Substitutions in a minibinder against a Psathyrellaceae FHA domain-containing protein

The target is an FHA domain-containing protein from Psathyrellaceae, possibly a single domain of it.

Target sequence: MPTLFINLSPAKDSFAFTPKHLNLSNGPIILGSADQTGTQGEPSRESLPHNGWFGPLPTPPPSKKSSNPVEEIYPLSLSAMHAKIWMQGGKVFISDMGAAFKTFVNGACVTNEMELRSGDLLALGSKIPRNRNTPAHITDDQLKPLVAVITIS

Starting binder sequence: GGEEEEEDEEERALYAAMMKEFYRNYRRFKGKVSLKEFKAWFKDIMKQYLKKMRALRRARASQ

Predicted starting complex, target first:
Amino acid sequence: MPTLFINLSPAKDSFAFTPKHLNLSNGPIILGSADQTGTQGEPSRESLPHNGWFGPLPTPPPSKKSSNPVEEIYPLSLSAMHAKIWMQGGKVFISDMGAAFKTFVNGACVTNEMELRSGDLLALGSKIPRNRNTPAHITDDQLKPLVAVITIS
Amino acid sequence: GGEEEEEDEEERALYAAMMKEFYRNYRRFKGKVSLKEFKAWFKDIMKQYLKKMRALRRARASQ
């Protein structure tokens, strides 16, 4: 059985993340928002290079100019269980798991399963525009989707 | 009819999913943004997003 890996590298305007190297030979992988605290009896979902959990921002904003505590920054449009990827017949597929802000491949909304190929742009979520009602505490990073350049090997 | 009810139901489901995501994220702010302010902002974003999704459906249907 062929070994299949998928790399997810951050695109230019993506929510920042450390690149992923995911092994699809061991079954499907869920892509979603990390949660290191383990809330309400749920196990924590720590972001690691070999899993599909994203966030918080890998380099926190500098706090040297401020006495404010450093907060963990997560993308607002990324769901906890956002999308699922798997291999089938030597190919890689993705489906959306009911994410509120949806999943896009090269700008096309994923409504059913869709094949992923090297060079594709995968967006988990959507850019949330800043407007006059946006609370001042909301940072630009929180408004960004997670966008990855796909490499399959 | 039934088509209007299905579209309304689909939009209500999307609205509910978006509200769930915003409440999950609101807890991460630990009270630095009032719930009223956060919710009002989300309603504004939700209206814009629904308009966008309706436009995408119409464009797809016309092809």

Every structure and binding outcome here is a computed prediction, with no affinity measurement behind it.

The first mutant carries R24K in helix 1 of the binder, where Arg24 hydrogen-bonds to the backbone of target Leu78. Computed binding goes down relative to the starting design, which remains the incumbent, the best design so far. The mutant cannot be placed reliably on the target. Lysine keeps the positive charge, so the loss probably reflects the longer reach and hydrogen-bonding geometry of arginine's guanidinium group.

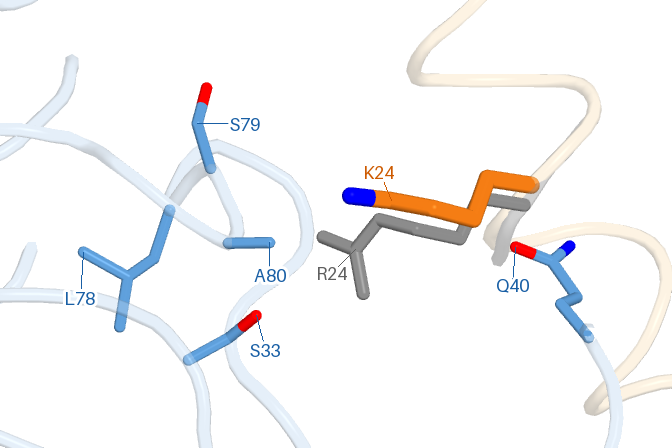
R24K beside target Leu78, Ser79 and Ala80, with the old side chain in gray, the new one in orange and target residues in blue. These views use one predicted model apiece and draw its polar contacts as dashes; the text goes by what most predictions agree on, which may be fewer bonds.

L14R/F22M alters the same helix. Binder Leu14 rests against target Ala100, while Phe22 makes no lasting contact with the target. The pair is predicted to impair binding and is set aside. No dependable model of the complex emerges. A charged arginine may suit the small nonpolar Ala100 poorly, or losing the phenylalanine may disturb the binder's own packing; the two effects cannot be separated.

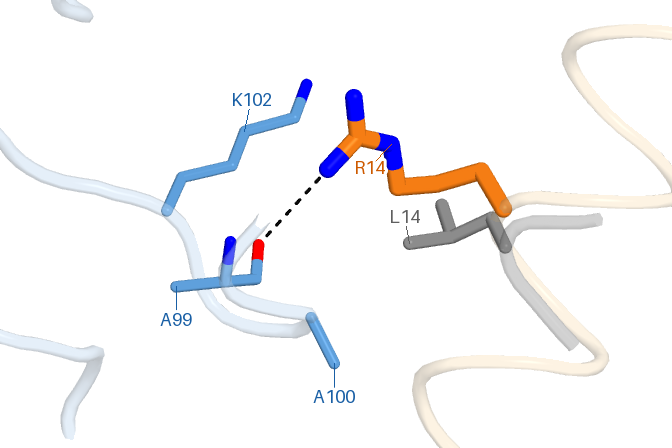
L14R near target Ala99, Ala100 and Lys102.

In helix 2, E37V replaces a glutamate that lies against target Pro135. Computed binding stays about the same, and the incumbent stands. The valine only grazes the proline. Elsewhere, binder Asn25 loses its hydrogen bond to the backbone of target Leu76, and binder Phe29 parts from target Gln142. Neither the charge nor the length of Glu37 appears essential.

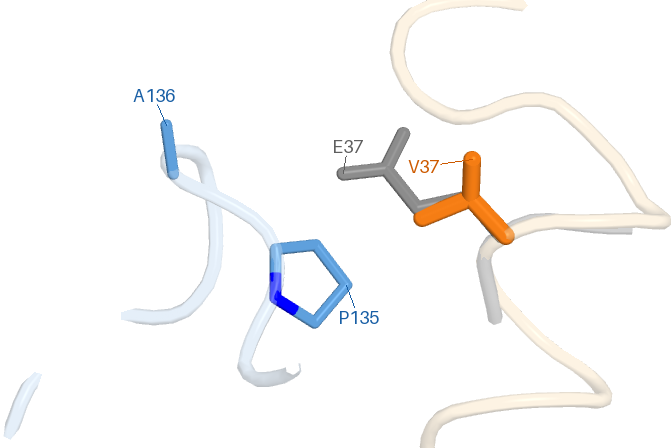
E37V next to target Pro135 and Ala136.

W41S removes a helix 2 tryptophan that nestles among target Leu76, Ile128, Asn133, Thr134, Pro135, Ile138 and Leu143 and hydrogen-bonds to Thr134. This substitution is expected to reduce affinity sharply, and it is dropped. The binder's position becomes uncertain. Serine is presumably far too small to fill the largely nonpolar pocket that the indole ring occupies.

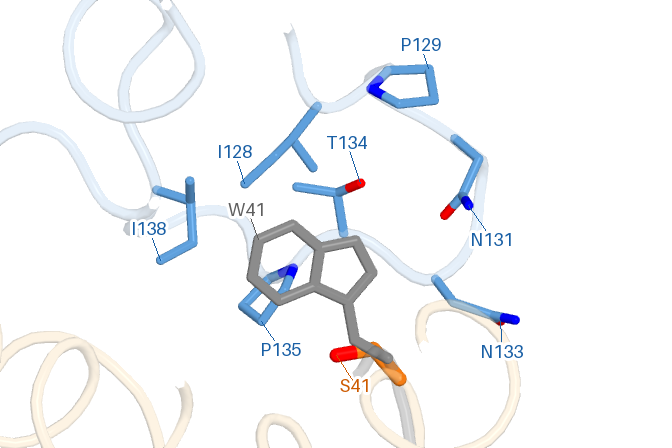
W41S laid onto the incumbent's pose, among target Ile128, Thr134, Pro135 and Ile138.

E21K reverses the charge of a helix 1 glutamate that both touches and hydrogen-bonds to target Ser79. Computed binding falls, so Glu21 is retained. The mutant has no well-defined placement. A carboxylate readily accepts a hydrogen bond from a serine hydroxyl, whereas the ammonium group of lysine can only donate, which may account for the decline.

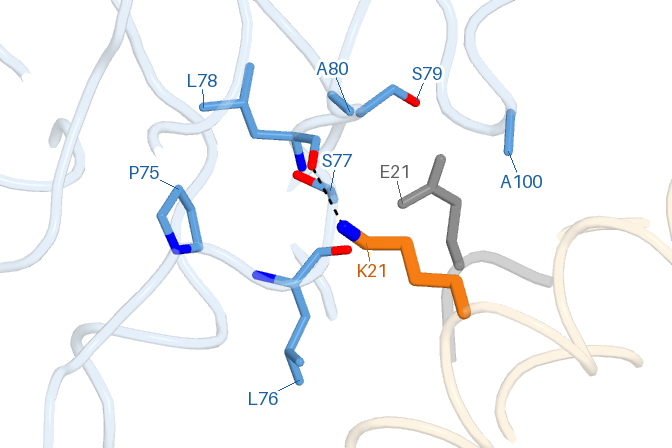
E21K facing target Leu78, Ser79 and Ala80.

W41Y puts a different aromatic ring in place of the tryptophan held between target Leu76, Ile128, Pro135 and their neighbors and bonded to Thr134. It is predicted to impair binding, though less than serine does, and is not kept. Again the complex is too uncertain to yield contacts. Tyrosine probably recovers some of the lost bulk, but its single ring covers less surface and presents its hydrogen-bond donor in a different place.

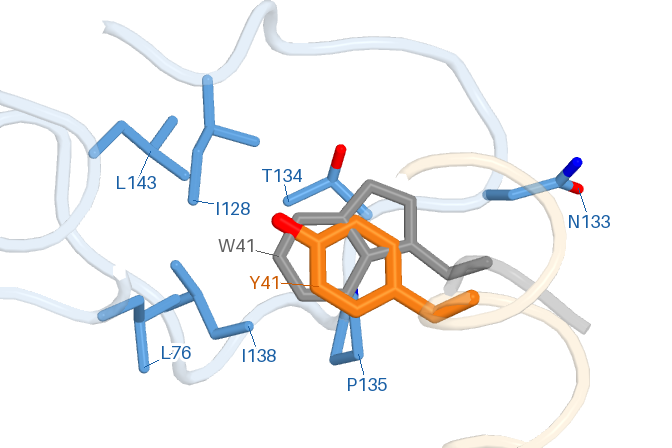
W41Y surrounded by target Leu76, Ile128, Thr134, Pro135, Ile138 and Leu143.

M18K/R24K places lysines where binder Met18 lies against target Ala100 and Phe101 and where Arg24 bonds to the backbone of target Leu78. The double substitution is expected to reduce affinity, and the incumbent is unchanged. No trustworthy arrangement of the two proteins is found. A charge against a nonpolar patch is plausibly costly, but R24K is already unfavorable alone, so little can be concluded about Lys18.

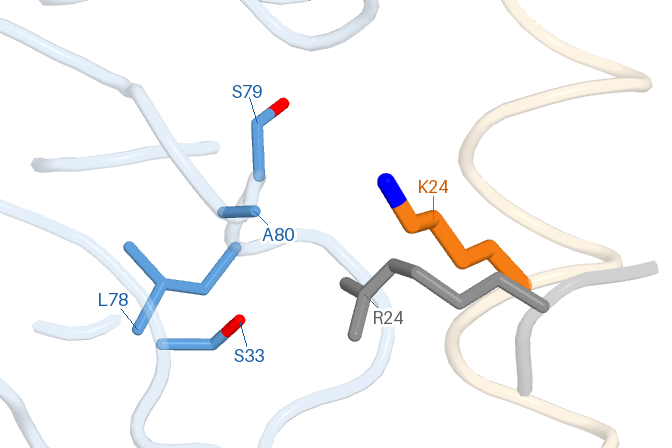
The R24K substitution of this pair, near target Ser33, Leu78, Ser79 and Ala80.

Q48H changes a helix 2 glutamine that only brushes target Pro129 and Asn131. Computed binding goes up, and this mutant becomes the incumbent. His48 now sits against Pro129, and binder Asp44, one turn away, gains contact and a hydrogen bond with target Asn133. The binder contacts of Leu14 with target Ala100, Phe29 with Gln142 and Glu37 with Pro135 lapse. A flat imidazole likely offers the proline ring a better packing surface than a flexible amide chain does.

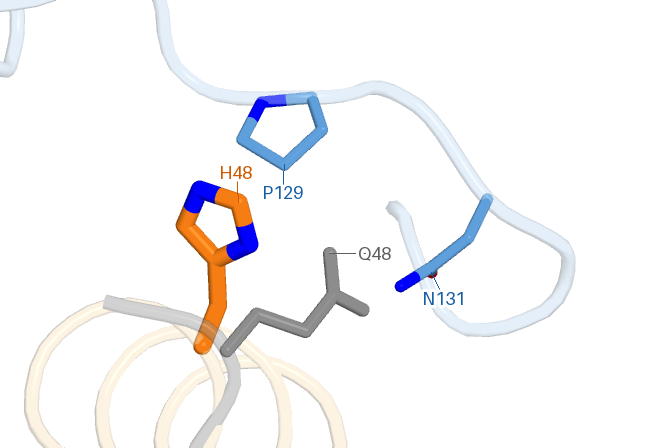
Q48H alongside target Pro129 and Asn131.

On this background, E21F/A40S replaces the glutamate bonded to target Ser79 and a helix 2 alanine that has only glancing contact with target Asn133. A steep drop in binding is predicted, and both substitutions are discarded. The mutant cannot be docked with any assurance. Phenylalanine is bulky and lacks an acceptor for the serine hydroxyl, an explanation consistent with E21K, although Ser40 may share the responsibility.

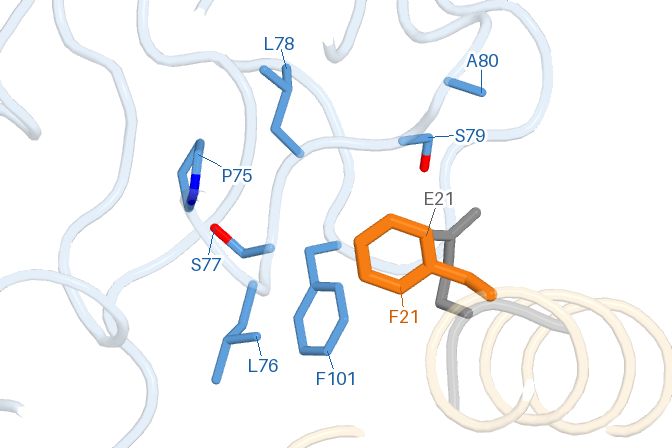
E21F laid onto the incumbent's pose, near target Leu76, Ser79, Ala80 and Phe101.

N25L exchanges a helix 1 amide for a nonpolar side chain of similar size. Asn25 touches target Leu76 and hydrogen-bonds to its backbone. The exchange is expected to reduce affinity, so the asparagine stays. Leu25 still meets Leu76 but cannot form the hydrogen bond. It may leave a polar backbone group covered and without a partner, a cost that nonpolar contact does not seem to repay.

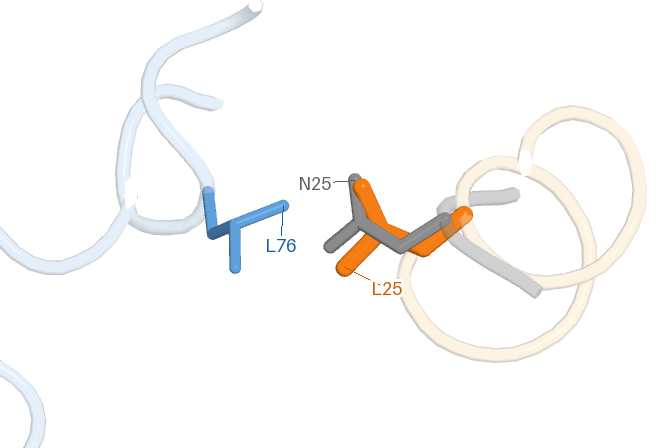
N25L next to target Leu76.

I45N makes the opposite kind of change in helix 2, at an isoleucine that contacts target Phe101 and Ile128. Computed binding goes down a long way, and the incumbent holds. The binding mode is left unresolved. An amide between these hydrophobic side chains would probably give up its bonds to water with little in return.

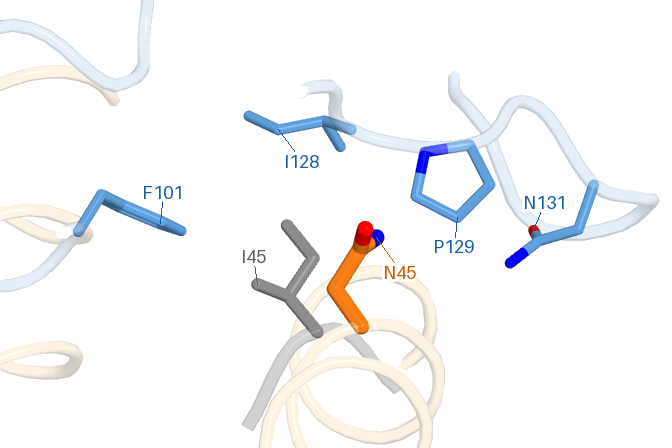
I45N with target Phe101, Ile128, Pro129 and Asn131.

One turn farther along, Y49Q replaces a tyrosine that in the incumbent leans on target Phe101 and Ser126 and hydrogen-bonds to the backbone of Lys127. The substitution is predicted to improve binding and is carried forward with Q48H. Gln49 keeps the Phe101 contact and bonds instead to the backbone of target Ala100. Binder Leu14 regains target Ala100, Arg24 reaches target Ala80, and Lys52 forms a hydrogen bond to target Ser126, while Asn25 loses its bond to the Leu76 backbone. The slimmer, more flexible side chain may let both helices settle differently against the target.

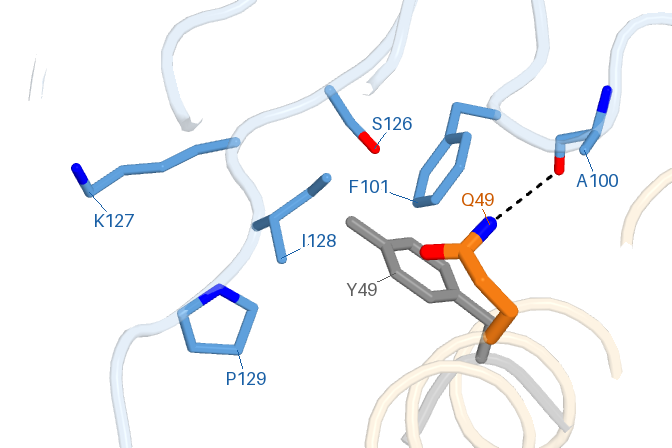
Y49Q near target Ala100, Phe101, Ser126 and Lys127.

M18L/I45V changes a residue in each helix: Met18, against target Ala100 and Phe101, and Ile45, against target Phe101 and Ile128. Together they are expected to enhance affinity, and the mutant takes over as incumbent. Leu18 and Val45 keep the same partners. Binder Asn25 recovers its backbone bond to target Leu76, while binder Phe38 and Trp41 pick up contacts with target Ile138 and Ile128, respectively. Shorter side chains that remain nonpolar may allow a closer fit around Phe101, but neither substitution can be credited alone.

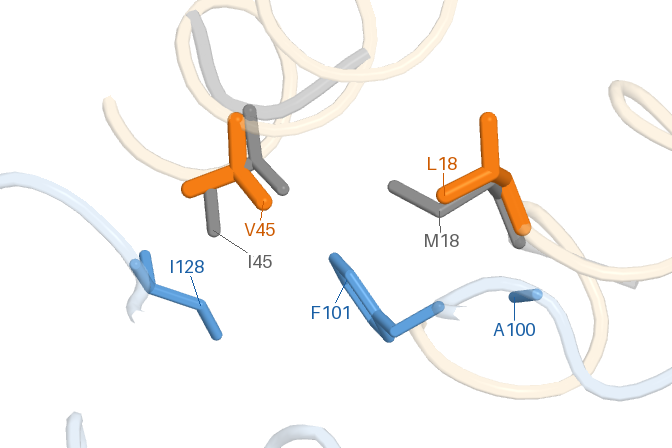
M18L and I45V around target Ala100, Phe101 and Ile128.

L14E/L18E introduces carboxylates on successive turns of helix 1, where both leucines touch target Ala100 and Leu18 also touches Phe101. This mutant is predicted to impair binding severely and is rejected. Glu14 has no persistent partner on the target. Glu18 stays by Ala100 and hydrogen-bonds to target Ser79, but loses Phe101, and binder Phe38 separates from target Ile138. The new hydrogen bond apparently cannot offset the loss of hydrophobic cover and the cost of bringing charge to this patch.

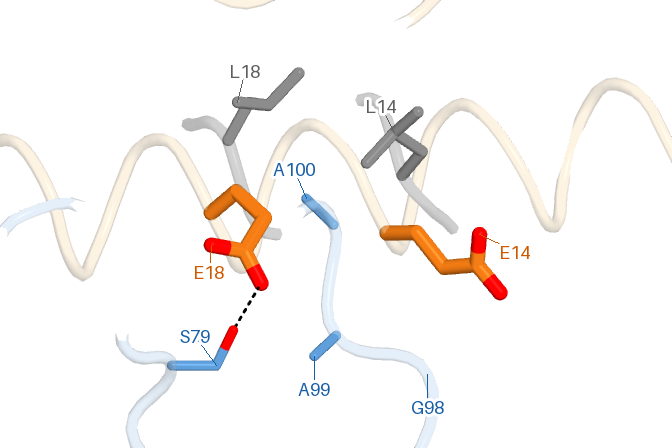
L14E and L18E near target Ser79, Gly98, Ala99 and Ala100, with the incumbent laid onto the mutant's pose.

W41N substitutes a small amide for the tryptophan, which still fills the target pocket lined by Leu76, Ile128, Pro135, Ile138 and Leu143 and bonds to Thr134. Computed binding drops heavily, and Trp41 remains. No credible complex is obtained. Asparagine can donate a hydrogen bond but has little nonpolar surface. Taken with serine and tyrosine, it suggests that the pocket needs the size and shape of the whole indole.

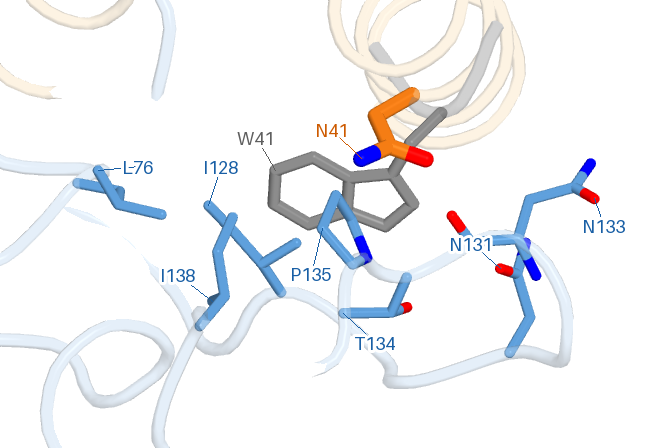
W41N laid onto the incumbent's pose, among target Leu76, Ile128, Thr134, Pro135 and Ile138.

E3D shortens an acidic side chain near the binder's N-terminus that has no stable contact with the target. Predicted binding is essentially unchanged, and the incumbent keeps its place. Asp3 likewise stays clear of the target, as is reasonable for a conservative change outside the interface.

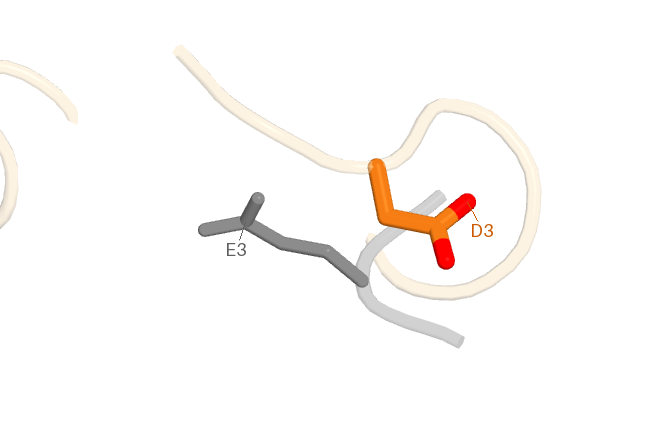
E3D, with no target residue close enough to be drawn.

The best design overall is M18L/I45V/Q48H/Y49Q. Its predicted binding is far better than that of the starting design, and its interface is modelled with confidence.

Final binder sequence: GGEEEEEDEEERALYAALMKEFYRNYRRFKGKVSLKEFKAWFKDVMKHQLKKMRALRRARASQ

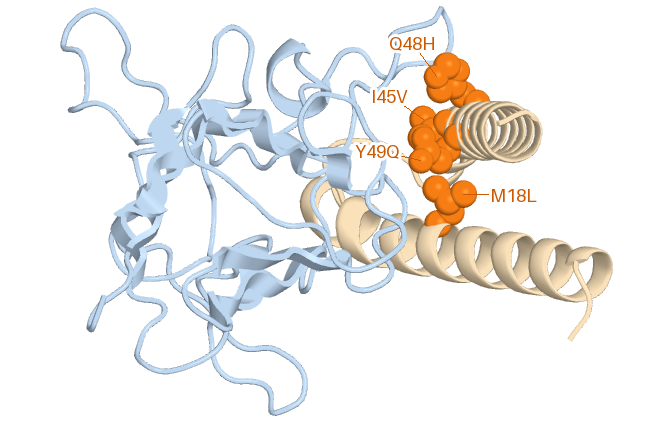
The whole final complex, with the target in pale blue, the binder in pale orange and the side chains that differ from the start as orange spheres.

For this target, the predictions favor a tryptophan at binder position 41, filling the pocket formed by target Leu76, Ile128, Pro135, Ile138 and Leu143 and bonding to Thr134. They also favor nonpolar side chains over target Ala100, Phe101 and Ile128, with leucines at binder positions 14 and 18 and valine at 45 as the best combination tried. Nearby, histidine at 48 suits target Pro129, and glutamine at 49 is preferred to tyrosine beside Phe101 and the Ala100 backbone.

Along helix 1, the models favor specific polar partners: Glu21 for target Ser79, Arg24 for the target's Leu78 backbone and Asn25 for its Leu76 backbone. Other modelled contacts, including binder Phe29 with target Leu76, His137 and Ile138, Asp44 with target Asn131 and Asn133, and a salt bridge from Lys32 to target Glu71, are not tested by substitution. Binder positions 3 and 37 tolerate the changes tried. The predictions weigh against a smaller residue at 41, a polar one at 45, charges at 14 and 18, and replacements that disturb the hydrogen bonds at 21, 24 and 25, even one as mild as lysine for arginine.